Mutations in a nanobody against a Bacteroidota four helix bundle protein

The binder covers a largely helical surface of a four helix bundle protein from Bacteroidota, where a patch of leucines lies among charged and polar side chains. All structures and binding outcomes here are model predictions, and experiments could give different results.

Target sequence: MKQVFDLEERMANYSALVLSFCDSIQKTYAGSTIANQLTRSGISVALNYAEAQSAESRKDFVHKMKISLKESRESYMCLRIISKSSLQKSDEMLLNLLKETNELISILVKSIETAKRNLENGNK

Starting nanobody sequence: EVQLQASGGGLVQAGGSLRLSCAASRSISDFIVMGWYRQAPGKQRELVASILSDGLIIYPDSVKGRFAISRDNAENTVYLQMNSLKPEDTAVYYCNTQIYGQRDFWGQGTQVTVSS

The two are predicted to dock like this:
């Protein structure tokens, strides 16, 4: 229970950092477009993870965790695009988000693998 | 446990070049990021360059175009090529890495001094 609560809080903090970073991005058409995409995906990471904690079945849990993973990967690609386009104002905020997104992706992959093995072993 | 050994610092005249090396005690292919930071006396440590596991590289504007980070997975080493050095680049340079689920690991610093 505590490990689950800690990760949920971590993902909420991640989404908050995404919001702050997006507010700092250059206010050009391109900057506004990518910031909007990243805002939606970065918040969805936490929202889908939180929904997974109240999943109705192990299959439902895996499904919602996969959505959180998908959103994490989308967020990472948005951050890469921002970097390649030099749209960020703070290189350190960008680096921190890239590092944290990578960690969340790794955590989600491992959690999904474990849950899928439990489904395969648990026919009851 | 990771040990990082930074080397290649020294005294150089403005406009000159230096190449820093950071050798890791284990395979660097498992690292989320490797990077270089610097700290001048009385100032906070600041990012100079980083390279992520997928090859994405980040430079702050102060060094962009002058510094180049690269890695050699076979030698477990990350390099920082510093060109067109300025007196403002004078600092202790530290290499750093992060492994999944672990705290940052830091190398010992190497002094870079750029004379005018």
């Amino acid at each position: 229970m505590k490990q689950v609560f800690d990760l949920e809080e971590r993902m909420a903090n991640y989404s908050a950092l995404v919001l702050s970073f997006c507010d700092s991005i250059q206010k050009t058409y391109a900057g506004s477009t990518i910031a909007n995409q990243l805002t939606r995906s970065g918040i969805s990471v936490a929202l889908n993870y939180a929904e997974a904690q109240s999943a109705e079945s192990r299959k439902d849990f895996v499904h919602k965790m996969k959505i959180s993973l998908k959103e994490s990967r989308e967020s990472y690609m948005c951050l890469r695009i921002i970097s390649k386009s030099s749209l960020q104002k703070s290189d350190e905020m960008l680096l921190n988000l890239l590092k944290e997104t990578n960690e969340l992706i790794s955590i989600l992959v491992k959690s999904i693998e474990t849950a899928k093995r439990n489904l395969e072993n648990g026919n009851k | 446990e990771v040990q990082l050994q930074a080397s290649g610092g020294g005294l150089v005249q403005a406009g000159g070049s230096l190449r820093l090396s950071c050798a890791a005690s284990r395979s660097i292919s498992d690292f989320i990021v490797m990077g270089w930071y610097r700290q001048a006396p009385g100032k906070q440590r600041e990012l100079v360059a980083s390279i992520l596991s997928d090859g994405l590289i980040i430079y702050p504007d102060s060094v962009k175009g002058r510094f180049a980070i690269s890695r050699d997975n076979a030698e477990n080493t990350v390099y920082l090529q510093m060109n067109s050095l300025k007196p403002e680049d004078t600092a202790v340079y530290y290499c750093n890495t992060q492994i999944y689920g672990q705290r940052d690991f830091w190398g010992q610093g190497t002094q870079v001094t750029v004379s005018s």

Residues are numbered sequentially along each chain, not by an antibody scheme. In the starting design, framework residue L47 and CDR2 residues S50, L52, L56 and I58 together cover the target's L94, L95 and L98. The binder's D54 reaches target Y76 and R80, while CDR1 and CDR3 meet the target from K99 to S106. Each candidate mutates the working design, the best so far, and is compared with it. Mutations always refer to binder positions.

The first candidate carries Y59F, at a CDR2 tyrosine that only grazes target D91. Computationally, it binds comparably to the starting design, which is retained. The phenylalanine makes the same marginal contact, so the lost hydroxyl appears to contribute little.

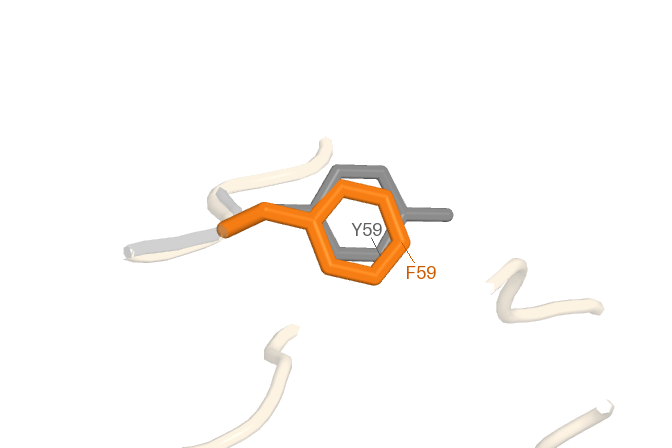
Y59F, with no target residue near enough to draw; close-ups show the old side chain in gray, the new one in orange and target residues in blue. Dashes in these pictures mark polar contacts in a single prediction; some don't hold up in repeat predictions, and the text doesn't count them.

The next candidate combines V33P in CDR1 with I99L in CDR3. The valine rests against target K99, and the isoleucine brushes target E103. The pair is expected to weaken binding greatly and is dropped. No reliable pose emerges. Proline removes a backbone NH and restricts the chain, which could distort CDR1, but the two mutations are not tested separately.

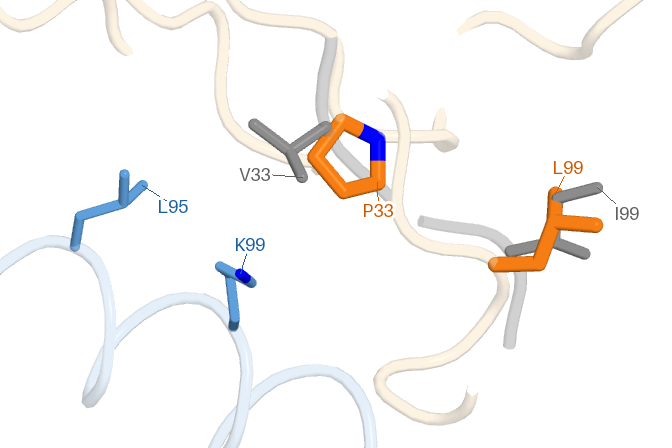
V33P and I99L laid onto the earlier design's pose, with target L95 and K99.

S53N replaces a CDR2 serine that has no consistent contact with the target. Predicted engagement intensifies, and the variant becomes the working design. The asparagine lightly touches target Y76 and N102, and binder L56 gains contact with target K84. A longer polar side chain may bridge a gap that serine leaves open, although the new contacts are modest.

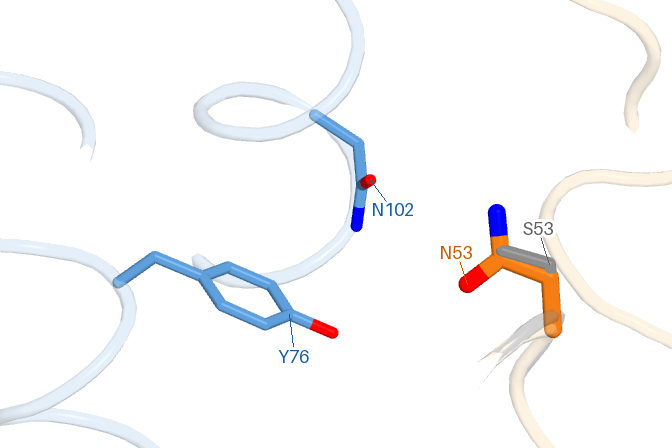
S53N, with target Y76 and N102.

I32F and S50R are introduced together. In CDR1, I32 lies against target K99, N102 and E103, while S50 in CDR2 sits on target L95. Predicted affinity declines sharply, and neither mutation is kept. The model cannot place this variant with confidence. A larger ring may crowd the helix, and a long, charged arginine seems ill suited to a leucine surface; either could account for the loss.

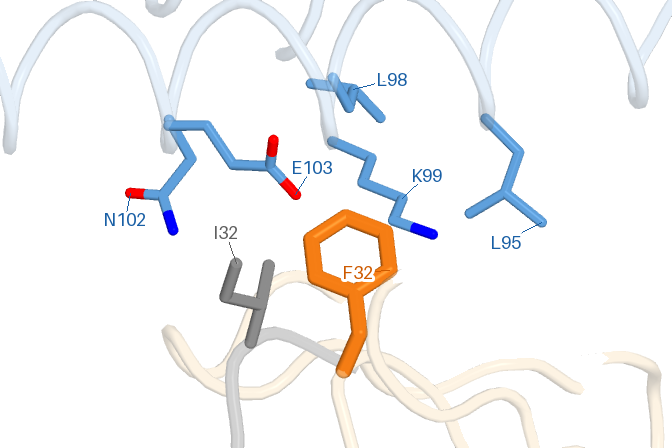
I32F, with target L95, L98, K99, N102 and E103.

Another candidate pairs I57T with D104E. The CDR2 isoleucine skims target S83, and the CDR3 aspartate forms a salt bridge with target K99. The modelled hold on the target is tighter, so both mutations enter the working design. T57 remains at the margin of S83 and E104 keeps the salt bridge, while binder Q98 loses its hydrogen bond to K99. Glutamate may reach the lysine more easily, or threonine may better suit a peripheral site, but the contacts do not show which matters.

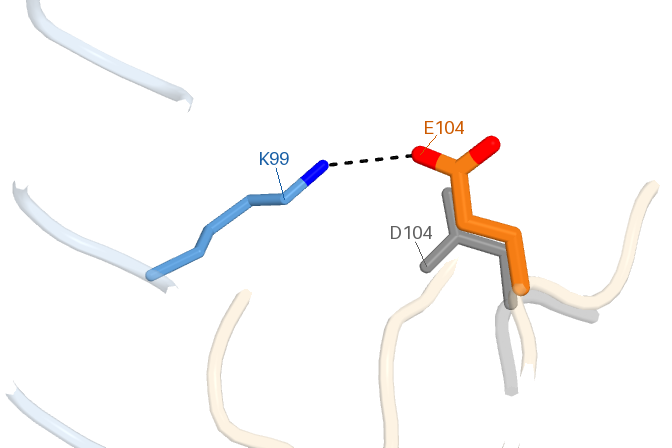
D104E, with target K99.

Y59H is combined with G101Y. Y59 sits at the fringe of target D91, and G101 in CDR3 hydrogen bonds through its backbone to target E103. In the computation, this binder performs about as well as the working design, which stays unchanged. H59 remains peripheral. Y101 preserves the backbone bond, adds a hydrogen bond to target S106 and leans on target I107, and the bond from binder Q98 to target K99 returns. These additions bring no evident net gain, perhaps because the cost of replacing a flexible glycine offsets them.

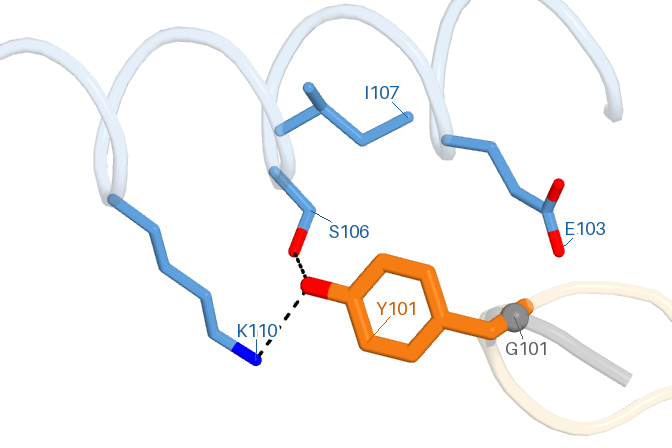
G101Y, with target E103, S106, I107 and K110.

V33S puts a smaller, polar residue in place of the valine that lies against target K99. The mutation is expected to strengthen binding and is carried forward. Serine still contacts K99, and binder Q98 regains its hydrogen bond to that lysine. Binder L47 and L52 also gain packing against target E92 and L95, respectively. Removing bulk here may let the neighboring residues settle closer to the helix.

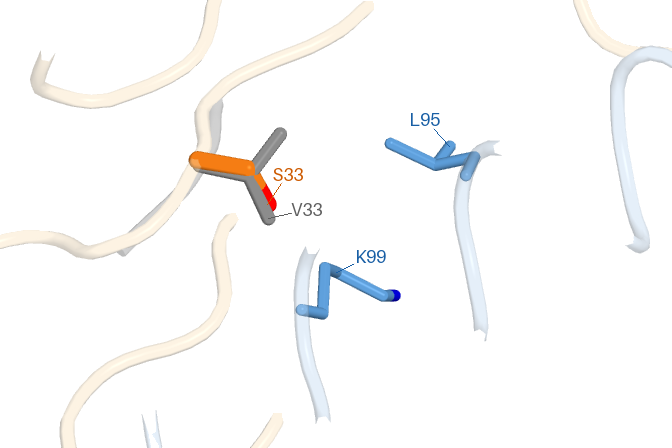
V33S, with target L95 and K99.

D54Y alters the CDR2 aspartate that lies against target Y76, hydrogen bonds to it and forms a salt bridge with target R80. Predicted engagement falls steeply, and the aspartate is retained. The variant yields no dependable pose. Tyrosine cannot supply a negative charge to the arginine, and its ring is probably too large for the site.

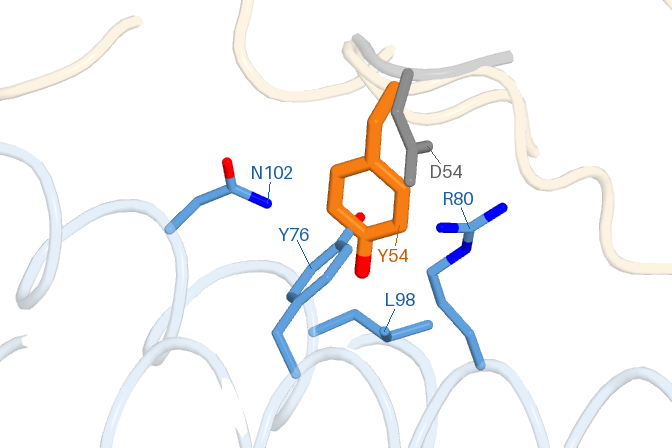
D54Y laid onto the earlier design's pose, with target Y76, R80, L98 and N102.

L52E is tested alongside I99L. In CDR2, L52 covers target L95 and L98, whereas I99 has only glancing contact with target E103. The computed affinity declines substantially, and the pair is discarded. The pose shifts, with E52 forming a salt bridge to target K99 and a hydrogen bond to target N102, and L99 making no stable contact. Binder I32 and S33 lose their packing against K99. Trading a hydrophobic contact for a charge is the likelier cause, although I99L is never tested alone and cannot be excluded.

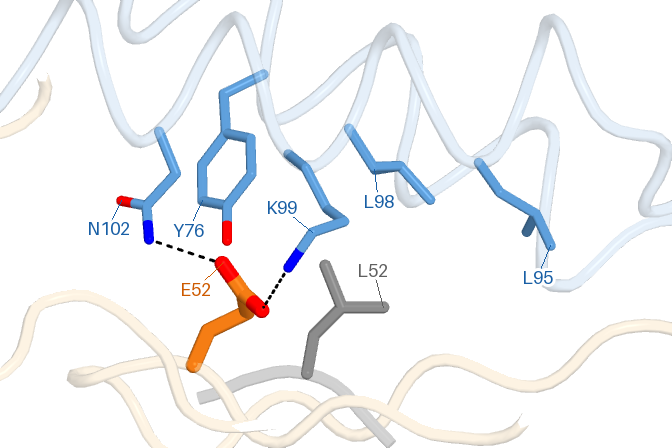
L52E, with target Y76, L95, L98, K99 and N102.

L56N changes a CDR2 leucine that nestles among target R80, S83, K84 and L98. The predicted hold is much looser, so the leucine stays. The binder adopts a different pose, in which N56 merely brushes target N102. Asparagine is close to leucine in size, which suggests that the site needs a nonpolar surface to meet L98 and the aliphatic stems of R80 and K84.

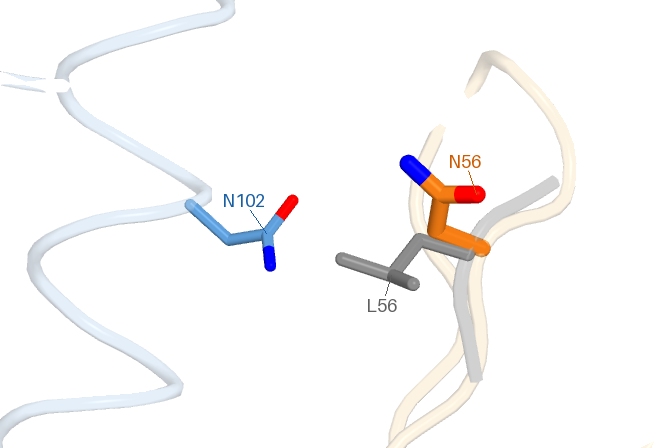
L56N, with the old binder laid onto the new pose and target N102 drawn.

S50V substitutes valine for the serine resting on target L95. Computationally, the variant binds comparably to the working design and is not adopted. Valine keeps the L95 contact, but binder S33 loses contact with target K99, and binder L47 loses both its packing and its backbone hydrogen bond with target E92. A better hydrophobic match may be cancelled by the displacement of these neighbors.

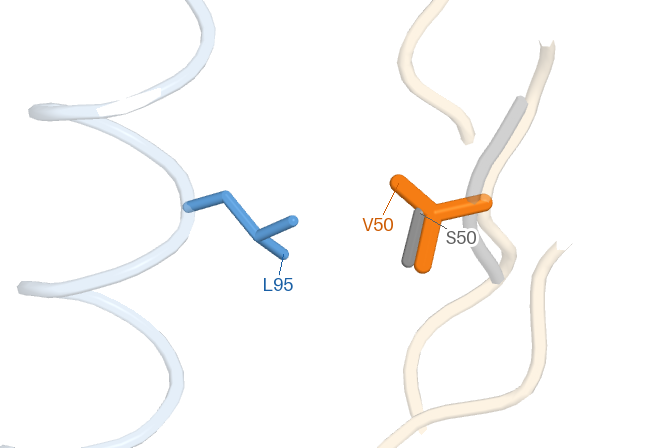
S50V, with target L95.

S33R returns to the CDR1 position beside target K99, now held by serine. It is expected to weaken binding severely and is set aside. No trustworthy pose is obtained. Arginine brings both bulk and a positive charge next to the lysine, and either could prevent close approach.

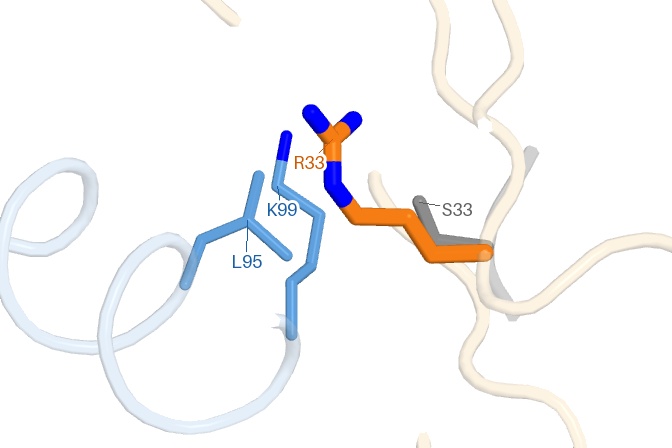
S33R laid onto the earlier design's pose, with target L95 and K99.

L56K places lysine where the binder's leucine meets target R80, S83, K84 and L98. Modelled engagement fades markedly, and the working design is unchanged. The pose shifts and K56 forms a salt bridge with target D91, while binder I32 and S33 lose contact with target K99. The positive charge is probably unwelcome beside R80 and K84. As with asparagine, a polar replacement appears unable to stand in for the leucine's hydrophobic packing.

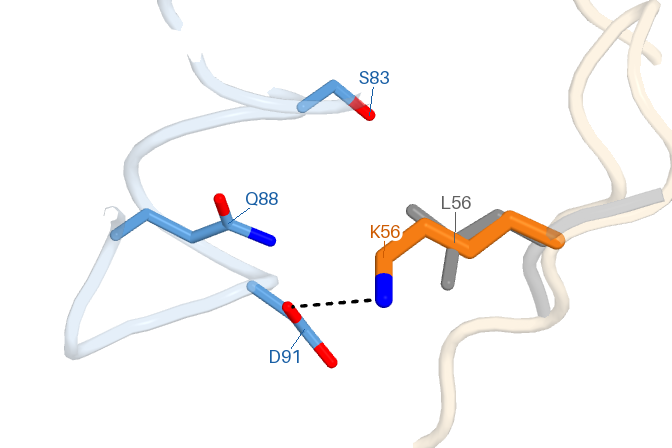
L56K, with the old binder laid onto the new pose and target S83, Q88 and D91 drawn.

Y59H is now tested alone, at the tyrosine on the edge of target D91. Predicted affinity holds steady, and the tyrosine is kept. The histidine makes no persistent target contact. Together with Y59F, this suggests that the position contributes little, and that G101Y was also close to neutral in the earlier pair.

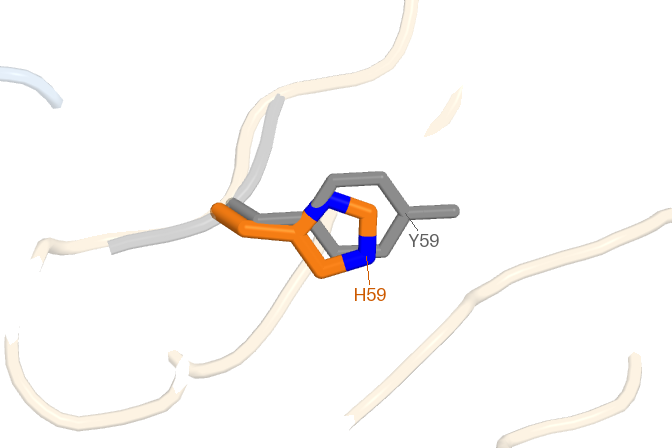
Y59H, with no target residue near enough to draw.

S33E gives a negative charge to the binder position that contacts target K99. The computed hold is far looser, and serine is retained. Glutamate forms a salt bridge with K99 but also lies close to the like charge of target E103. The pose shifts, and binder L47 loses its backbone hydrogen bond to target E92. Since long side chains of both charges fare poorly and serine outperforms valine, limited space is the simplest explanation, with repulsion a possible added cost.

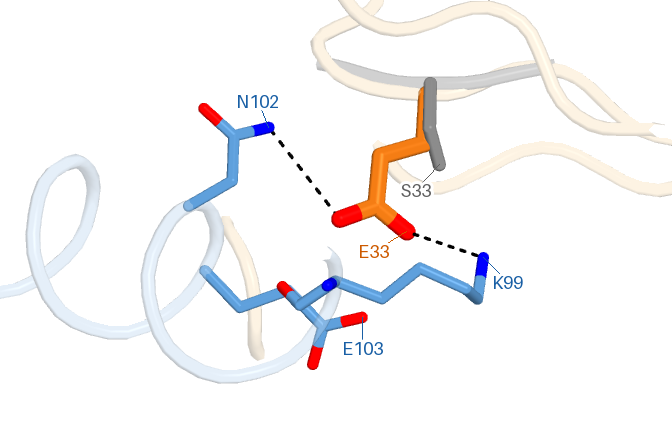
S33E, with the old binder laid onto the new pose and target K99, N102 and E103 drawn.

I32H replaces the CDR1 isoleucine lying across target K99, N102 and E103. Computationally, the variant binds far less favorably than the working design and is not kept. Histidine preserves these contacts and adds a hydrogen bond to the K99 backbone. However, binder D54 loses its salt bridge with target R80, and binder L52 and L56 lose contact with target L95 and S83, respectively. A ring here may disturb the seating of CDR2, which would also fit the result for the pair containing I32F.

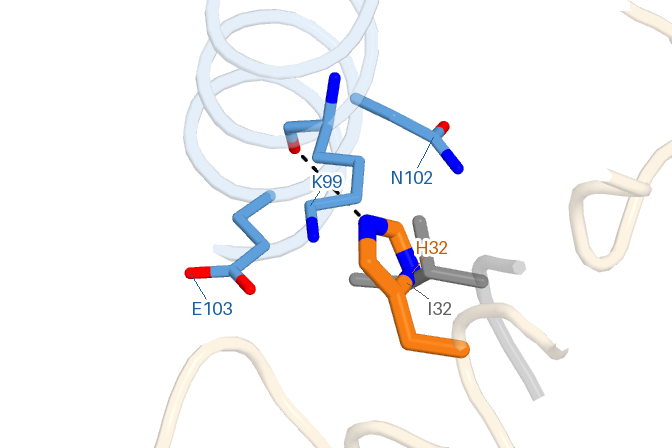
I32H, with target K99, N102 and E103.

The best design overall carries V33S, S53N, I57T and D104E. It is predicted to bind far better than the starting nanobody, and its interface is modelled with confidence. In that model, binder N53 hydrogen bonds to target N102, and binder Q102 contacts target R10, E100 and E103.

Final sequence: EVQLQASGGGLVQAGGSLRLSCAASRSISDFISMGWYRQAPGKQRELVASILNDGLTIYPDSVKGRFAISRDNAENTVYLQMNSLKPEDTAVYYCNTQIYGQREFWGQGTQVTVSS

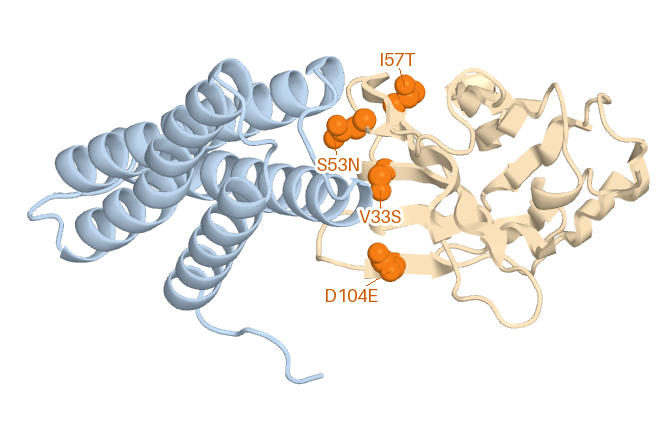
The final complex, with the target in pale blue, the binder in pale orange and the side chains that differ from the start as orange spheres.

For this target, the predictions favor hydrophobic cover of L94, L95 and L98, supplied by binder L47, L52, L56 and I58, with the most direct evidence for leucine at position 56. Around that patch they favor aspartate at binder position 54 for target Y76 and R80, and asparagine at position 53 near target N102. Target K99 is best served by a small serine at binder position 33 and an aliphatic isoleucine at position 32, with an acidic residue at position 104 providing the salt bridge. Binder Q98, Y100 and the G101 backbone complete the interface along target K99 to S106, although the first two were never varied. Position 50 tolerates serine or valine, and position 59 accepts each ring tried.

The predictions disfavor polar or charged replacements for the CDR2 leucines, long side chains at position 33, and rings at positions 32 and 54. A new salt bridge or hydrogen bond is not expected to help when it comes at the expense of the existing fit.